Sequence changes at a helical face of a HI0074 family protein

The target was a nucleotidyltransferase substrate-binding protein of the HI0074 family, from Pseudomonadota. Every structure and every binding result described here was calculated; none was measured at the bench.

Target sequence: MSKINLKLEKFHKTFMTLEDIYLKPTTEDRAYIDATIQRFEFTFELAWKFLKEYFSQKGTVLHYPKEVIKEAFVAAIINDESLWIYMLTDRNMTSHTYDKKLADEIYNRIRNYVPELKKLLNIIDLKI

Starting design, a 92-residue minibinder: DEFEEEDDDDDDDFDLEELNDFLFNYLIDKLSYNSKSSVSSIISLLEKLKKQASPEQSEEISFQIDLAKTNPSSATFVVYNVYWLIDDDDDD

In silico complex, binder last:
Amino acid sequence: MSKINLKLEKFHKTFMTLEDIYLKPTTEDRAYIDATIQRFEFTFELAWKFLKEYFSQKGTVLHYPKEVIKEAFVAAIINDESLWIYMLTDRNMTSHTYDKKLADEIYNRIRNYVPELKKLLNIIDLKI
Amino acid sequence: DEFEEEDDDDDDDFDLEELNDFLFNYLIDKLSYNSKSSVSSIISLLEKLKKQASPEQSEEISFQIDLAKTNPSSATFVVYNVYWLIDDDDDD
């Protein structure tokens, strides 16, 4: 299996775990909030690294998520660069989610992120 | 020989990338809620990775193993960190 197809498969599998949980009712122990944030972080990381590999195989070597996001927007693979920058900012903040207020804010924003991540999967599936 | 218990079977057939794919599979299984993969089984896998990793990676994997042993609830976080440690090195 090619490196790009393996990365796509990992992104897709991880996204499905996020999609499965992000709308489930929260509980007082916060287990679904914490799990949703963890799955978001993993899914976003796999998504931008998939895009990095995608561009690398087309001859464009990029090292940083912001560069990859910009290139994906230029290539019309994503349509909302600002939303992807918000995701990147929240990915960077996930190491601080022992702060419950921050965790709640990120958790609430993930409802906007899941559809955007799904759009990427749908676009890539059509091109592959 | 069949007599060497410590070497017996776990290192023989898998390279570093394959071991890291087992870490990915652990993460997916753990995220599936019904997973009951044990902390001891994941520590065994991490020690196999440590044996094949570069000296700098091995030092970090050792720290992560110690974290998982002292805080078993951190096992998924530990595996996540080691997965990316190995996967990110492949990008350069």
């Amino acid at each position: 299996m090619s490196k790009i197809n393996l990365k796509l498969e990992k992104f897709h599998k991880t996204f499905m775990t996020l999609e499965d949980i992000y709308l489930k009712p929260t509980t007082e122990d916060r287990a679904y909030i914490d799990a949703t944030i963890q799955r978001f972080e993993f899914t976003f990381e796999l998504a931008w690294k998939f895009l990095k590999e995608y561009f690398s195989q087309k001859g464009t070597v990029l090292h940083y998520p912001k560069e990859v996001i910009k290139e994906a927007f230029v290539a019309a693979i994503i349509n909302d660069e600002s939303l992807w920058i918000y995701m990147l900012t929240d990915r960077n903040m996930t190491s601080h989610t022992y702060d419950k207020k921050l965790a709640d804010e990120i958790y609430n924003r993930i409802r906007n992120y899941v559809p955007e991540l799904k759009k990427l999967l749908n676009i890539i599936d059509l091109k592959i | 020989d069949e007599f060497e218990e410590e070497d017996d079977d776990d290192d023989d057939d898998f390279d570093l990338e394959e071991l890291n794919d087992f870490l990915f599979n652990y993460l997916i299984d753990k995220l599936s809620y019904n997973s009951k993969s044990s902390v001891s089984s994941i520590i065994s896998l991490l020690e196999k990775l440590k044996k094949q990793a570069s000296p700098e990676q091995s030092e970090e994997i050792s720290f992560q193993i110690d974290l998982a042993k002292t805080n078993p609830s951190s096992a998924t976080f530990v595996v996540y960190n080691v997965y990316w440690l190995i996967d990110d090195d492949d990008d350069d």

The starting design was modelled with its helices 1 and 4 against helices of the target. From helix 1, Phe24 lay against the target's Lys10, Lys13 and Phe42, Leu27 touched Phe42, Ile28 met Thr14, and Leu31 packed on Arg39 while its backbone hydrogen-bonded to that residue. From helix 4, Tyr80 covered Glu41 and Phe42, Tyr83 packed on Phe42 and hydrogen-bonded to Lys10, and Trp84 spread over Phe42, Glu45, Leu46 and Lys49. Around this mostly non-polar center, the binder's acids paired with target lysines: Asp21 with Lys10, Asp87 with Lys7, Asp88 with Lys49, Asp90 with Lys3 and Asp91 with Lys52.

1. The first step was Tyr83Thr, in helix 4, and computed binding went down. Tyr83 had packed on the target's Phe42 and hydrogen-bonded to Lys10. The model could not place Thr83 reliably, so its new contacts are unknown. Threonine has no aromatic ring, and losing that surface probably mattered. The starting design remained the running best.

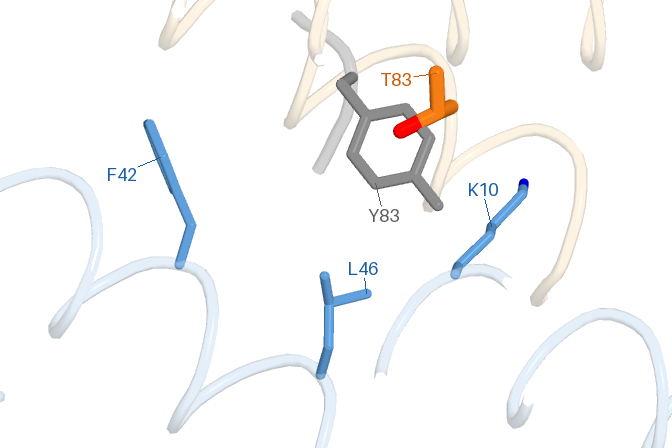
Tyr83Thr beside the target's Lys10, Phe42 and Leu46, with the old side chain in gray, the new one in orange and the target's residues in blue. The close-ups each come from a single predicted structure, whose polar contacts are dashed; some don't hold up in repeat predictions, and the text doesn't count them.

2. Next came Trp84Arg, one turn from the end of helix 4's contacts. It lowered computed binding. Trp84 had covered the target's Phe42, Glu45, Leu46 and Lys49; the arginine had no dependable position. A likely reason is that a positive charge replaced a non-polar side chain close to Lys49. The replacement was dropped.

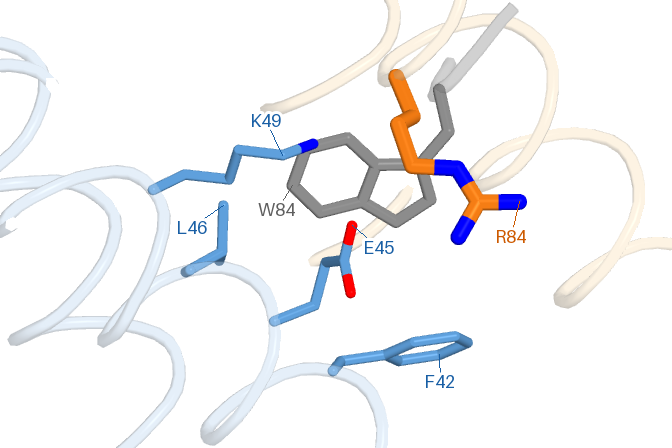
Trp84Arg beside the target's Phe42, Glu45, Leu46 and Lys49.

3. Phe24His/Trp84Met changed both contacting helices at once, and computed binding fell sharply. Phe24 had lain on the target's Lys10, Lys13 and Phe42, and Trp84 on Phe42, Glu45, Leu46 and Lys49. Neither new side chain was placed with confidence. Histidine is more polar than phenylalanine, which may have hurt, but the pair could not show how the loss was shared. The starting design stood.

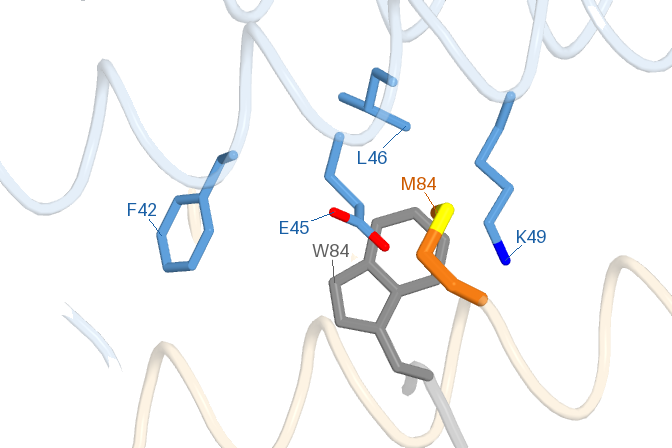
Trp84Met, from the paired step, beside the target's Phe42, Glu45, Leu46 and Lys49.

4. Glu60Lys/Tyr80Phe was the fourth step; there was a large drop in computed binding. Glu60, in helix 3, had no lasting contact with the target, while Tyr80, in helix 4, had packed on Glu41 and Phe42. Neither replacement gave a trustworthy pose. Lysine at 60 reversed a charge on a binder facing many target lysines, a possible cause, though the two effects were not separated. Neither was kept.

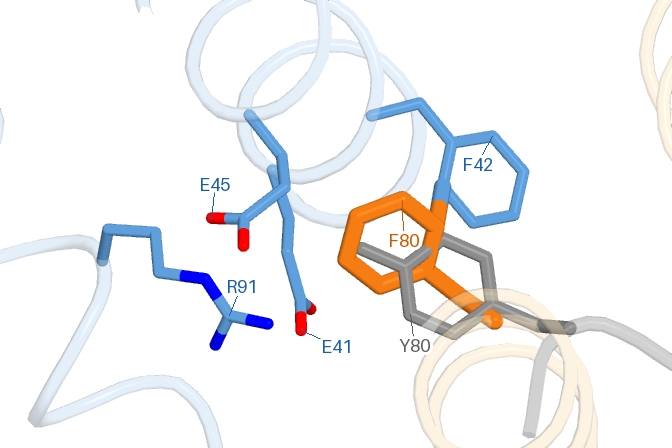
Tyr80Phe, from the paired step, beside the target's Glu41, Phe42, Glu45 and Arg91.

5. With Asp21Asn/Trp84Met, computed binding again went down by a wide margin. Asp21, in helix 1, had formed a salt bridge with the target's Lys10, and Trp84 had its broad contact around Phe42 and Leu46. The model left both new side chains uncertain. Asparagine carries no charge to pair with lysine, but this step could not say whether that loss, the methionine or the combination was responsible. The running best was unchanged.

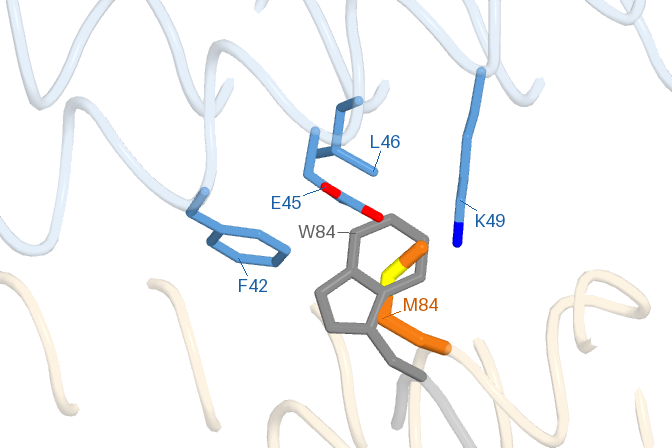
Trp84Met, from this second pairing, beside the target's Phe42, Glu45, Leu46 and Lys49.

6. Leu27Phe, in helix 1, was tried alone, and computed binding went down. Leu27 had packed on the target's Phe42. The replacement was also non-polar, but larger, and its pose could not be trusted. Perhaps the space beside Phe42 did not suit the extra bulk. Leucine stayed.

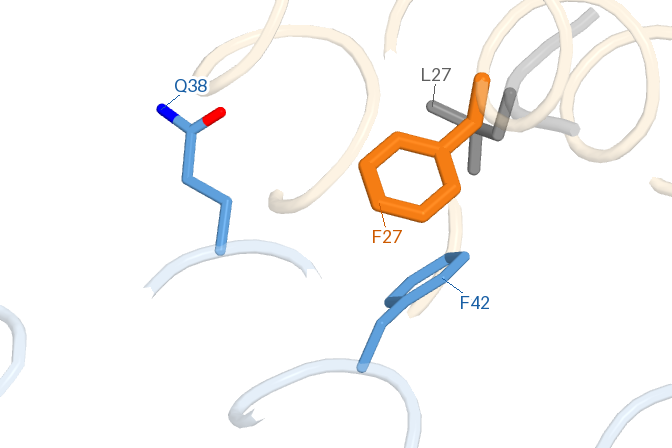
Leu27Phe beside the target's Gln38 and Phe42.

7. Phe24Met/Leu31Ile altered two helix 1 positions, to a steep loss in computed binding. Phe24 had touched the target's Lys10, Lys13 and Phe42; Leu31 had packed on Arg39 and hydrogen-bonded to it through its backbone. Neither new residue settled into a clear pose. Methionine lacks phenylalanine's ring, a plausible part of the problem, but isoleucine's share stayed unknown. Both were set aside.

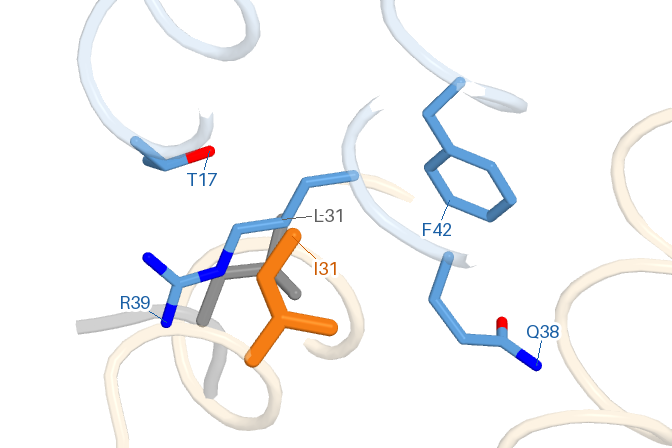
Leu31Ile, from the paired step, beside the target's Thr17, Gln38, Arg39 and Phe42.

8. Phe24Met was then tested by itself, and computed binding dropped far below the running best. This replacement was therefore enough to cause a large loss without any change at 31. Met24 had no reliable pose, so the lost contacts could not be traced one by one. Methionine is flexible and non-polar but not aromatic, which suggests that the ring mattered beside Lys10, Lys13 and Phe42 of the target. Phe24 was retained.

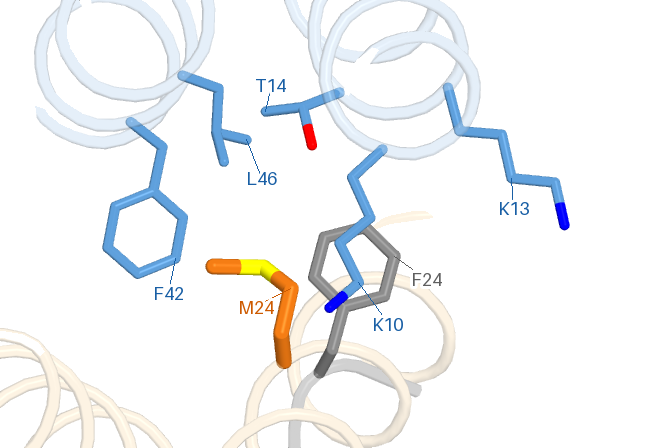
Phe24Met beside the target's Lys10, Lys13, Thr14, Phe42 and Leu46.

9. Tyr80Phe/Trp84Met paired two helix 4 replacements, and computed binding went up. Phe80 packed on the target's Phe42, Glu45 and Leu46, where Tyr80 had touched Glu41 and Phe42. Met84 kept Leu46 and Lys49 but gave up Phe42 and Glu45. Elsewhere, Leu31 gained Phe42, Tyr83 moved its packing from Phe42 to Lys10, Phe24 lost Phe42, and Asp91 lost its salt bridge with Lys52. A less polar ring at 80 may have suited Leu46, but the credit belongs to the pair. Both replacements were carried forward as the new running best.

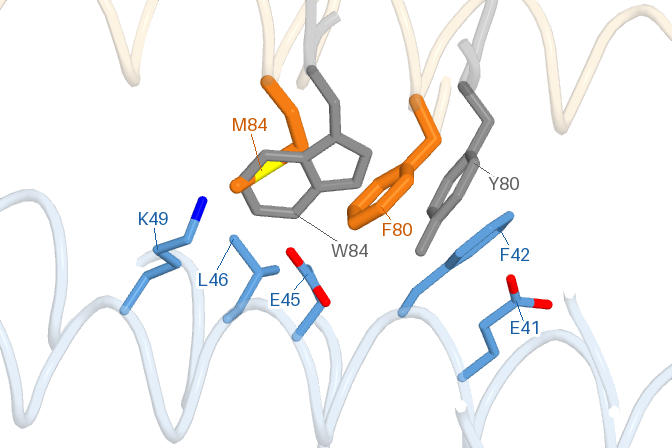
Tyr80Phe and Trp84Met beside the target's Glu41, Phe42, Glu45, Leu46 and Lys49.

10. Asp21Gln, in helix 1, left computed binding about where it was. The salt bridge from Asp21 to the target's Lys10 became a hydrogen bond from Gln21 to the same lysine. Keeping a polar partner there probably offset the lost charge. Asp21 remained in the running best.

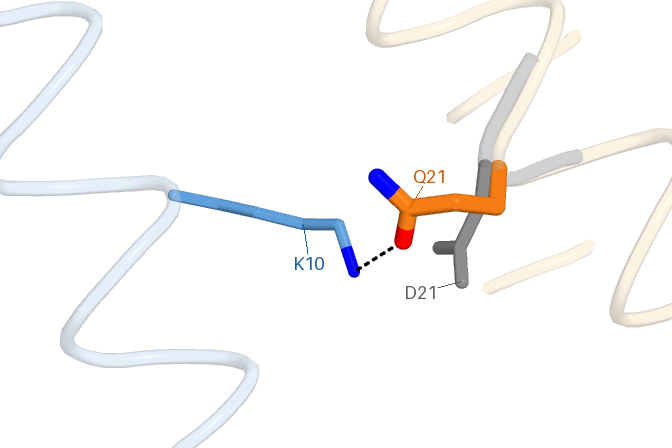
Asp21Gln beside the target's Lys10.

11. For Phe77Gln, in helix 4, computed binding went up. Phe77 had packed on the target's Gln38 and Phe42. Gln77 still packed on Phe42 and added a hydrogen bond to Glu41, at the cost of the contact with Gln38. Its polar end probably suited this mixed patch better than a wholly non-polar ring. Gln77 joined the running best.

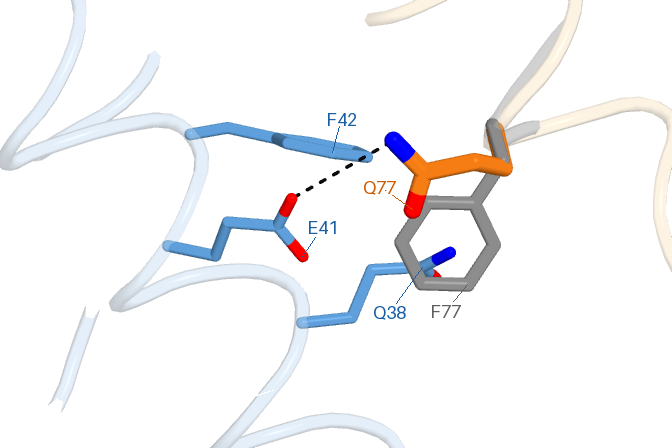
Phe77Gln beside the target's Gln38, Glu41 and Phe42.

12. Phe24His was now tried alone, and it brought a large fall in computed binding. Phe24 had packed on the target's Lys10 and Lys13. His24 kept Lys10 and gained a hydrogen bond to Thr14, but lost Lys13, even as Tyr83 picked up packing on Leu46. Histidine is aromatic, yet smaller and more polar, so a large non-polar ring seems to be what this spot favored. Phe24 stayed.

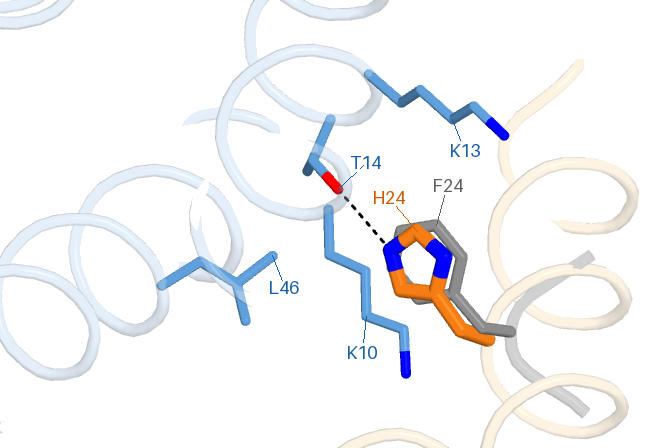
Phe24His beside the target's Lys10, Lys13, Thr14 and Leu46.

13. Phe80Asn/Asp91Glu joined helix 4 to the tail loop, and computed binding went far down. Phe80 had packed on the target's Phe42, Glu45 and Leu46; Asp91 had paired with Lys3 while sitting near the like-charged Glu53. Neither replacement was confidently placed. Asparagine is small and polar, a poor match for Phe42 and Leu46, though glutamate's part was not isolated. The running best was untouched.

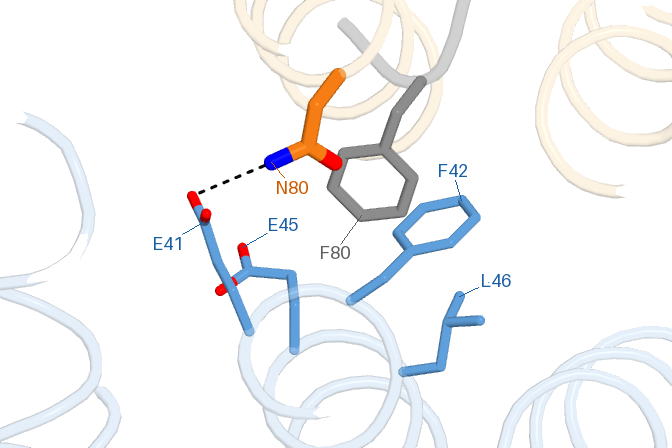
Phe80Asn, from the paired step, beside the target's Glu41, Phe42, Glu45 and Leu46.

14. Val79Met, in helix 4, raised computed binding. Neither valine nor methionine held a lasting contact with the target. The visible change was at neighboring Thr76, which exchanged packing on the target's Gln38 and Phe42 for a hydrogen bond to Gln38. Those contacts do not clearly account for the gain. Met79 was carried forward.

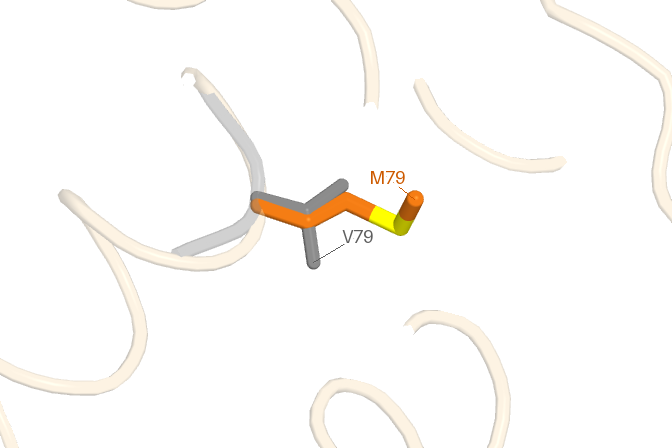
Val79Met, with no target residue close enough to be drawn.

15. Tyr33Gly/Ser37Ala, both in a loop, produced no real change in computed binding. Tyr33 had packed on the target's Ile21, whereas Gly33 only grazed Arg39. Position 37 had no steady contact before or after, and Thr76 lost its hydrogen bond to Gln38. The lost contacts apparently counted for little, or the two replacements offset each other. Neither was adopted.

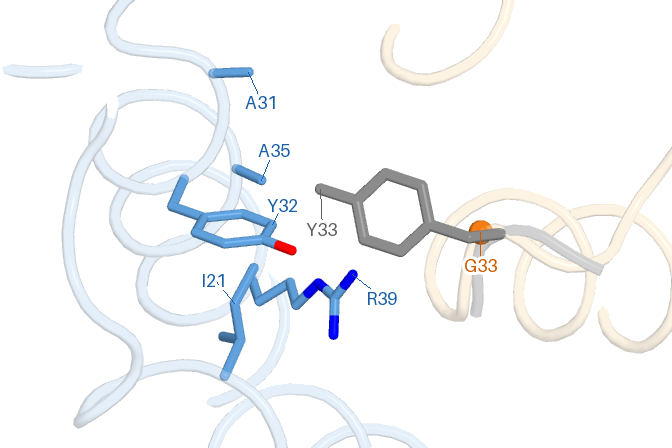
Tyr33Gly, from the paired step, beside the target's Ile21, Ala31, Tyr32, Ala35 and Arg39.

16. Tyr83Glu returned to helix 4, and computed binding went down. Tyr83 had packed on the target's Lys10, and Glu83 formed a salt bridge with it. Asp21 then lost its own bridge to Lys10, Asp87 switched from Lys7 to Lys10, and Asp90 gained a backbone hydrogen bond to Lys3. Charge alone evidently did not make up for the missing aromatic ring, an inference that also fits the threonine result. Tyr83 was kept.

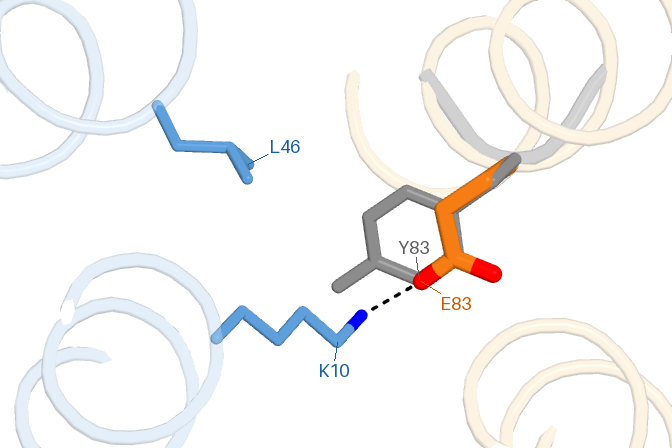
Tyr83Glu beside the target's Lys10 and Leu46.

17. Thr76Pro, in helix 4, was level with the running best in computed binding. The hydrogen bond from Thr76 to the target's Gln38 disappeared, leaving Pro76 with only a light brush against Gln38 and Phe42. That bond was probably worth little by itself. Threonine remained.

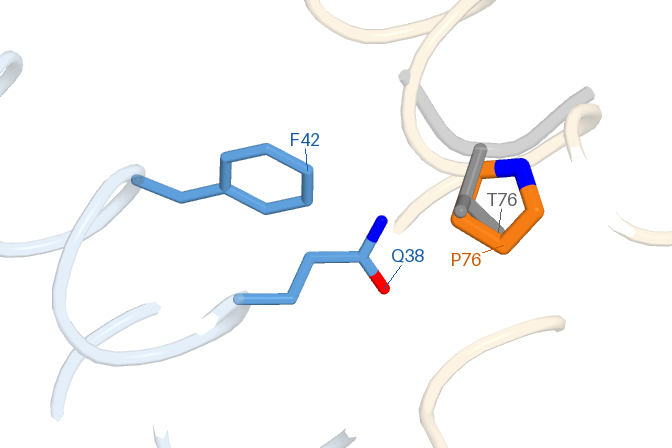
Thr76Pro beside the target's Gln38 and Phe42.

18. Asp1Ser, in the loop at the start of the chain, made no appreciable difference to computed binding. Neither residue had a steady contact with the target, which fits the flat result. Asp1 was left in place.

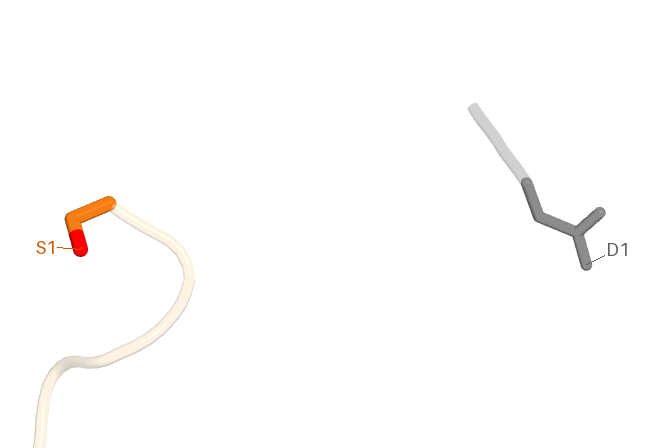
Asp1Ser, with the old binder laid onto the new pose and no target residue close enough to be drawn.

The overall best was therefore the design from step 14, carrying Phe77Gln, Val79Met, Tyr80Phe and Trp84Met. Its computed binding was far above that of the starting design, and its interface was predicted with confidence.

Final design: DEFEEEDDDDDDDFDLEELNDFLFNYLIDKLSYNSKSSVSSIISLLEKLKKQASPEQSEEISFQIDLAKTNPSSATQVMFNVYMLIDDDDDD

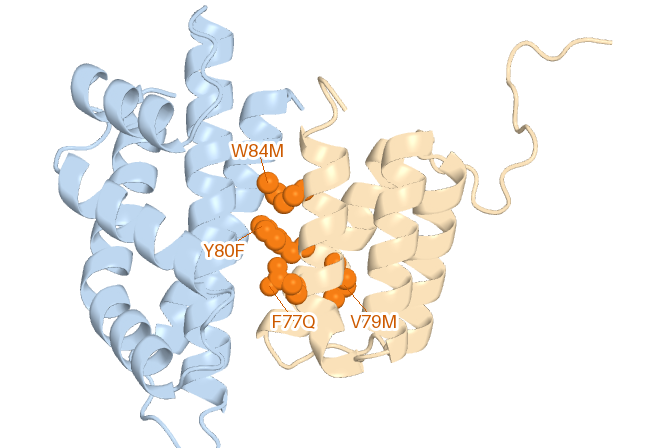
The whole final complex, with the target in pale blue, the binder in pale orange and the side chains that differ from the start as orange spheres.

What did this target want from a binder? The predictions favored a non-polar center with polar groups around it. At 24, they favored phenylalanine against the target's Lys10 and Lys13; methionine and histidine each cost a great deal alone. At 83, they favored tyrosine over threonine or glutamate, and at 27 leucine over the bulkier phenylalanine. Phenylalanine at 80 and methionine at 84 worked as a pair near Leu46, but their separate shares are unknown, and each had also appeared in losing pairs. Glutamine at 77 helped alone, combining contact with Phe42 and a hydrogen bond to Glu41. Methionine at 79 helped too, for reasons the contacts leave open.

Around that center, a polar partner for Lys10 at 21 was favored, with aspartate and glutamine about equal. Asp87 and Asp88 paired with Lys7 and Lys49 in the final model, a sensible match of charges, although neither was varied. Positions 1 and 76 tolerated the changes tried, as did 33 and 37 together. The predictions advise against arginine at 84 near Lys49, against giving up the ring at 83 for another acid near Lys10, and, more tentatively because it was tested only in a pair, against asparagine at 80.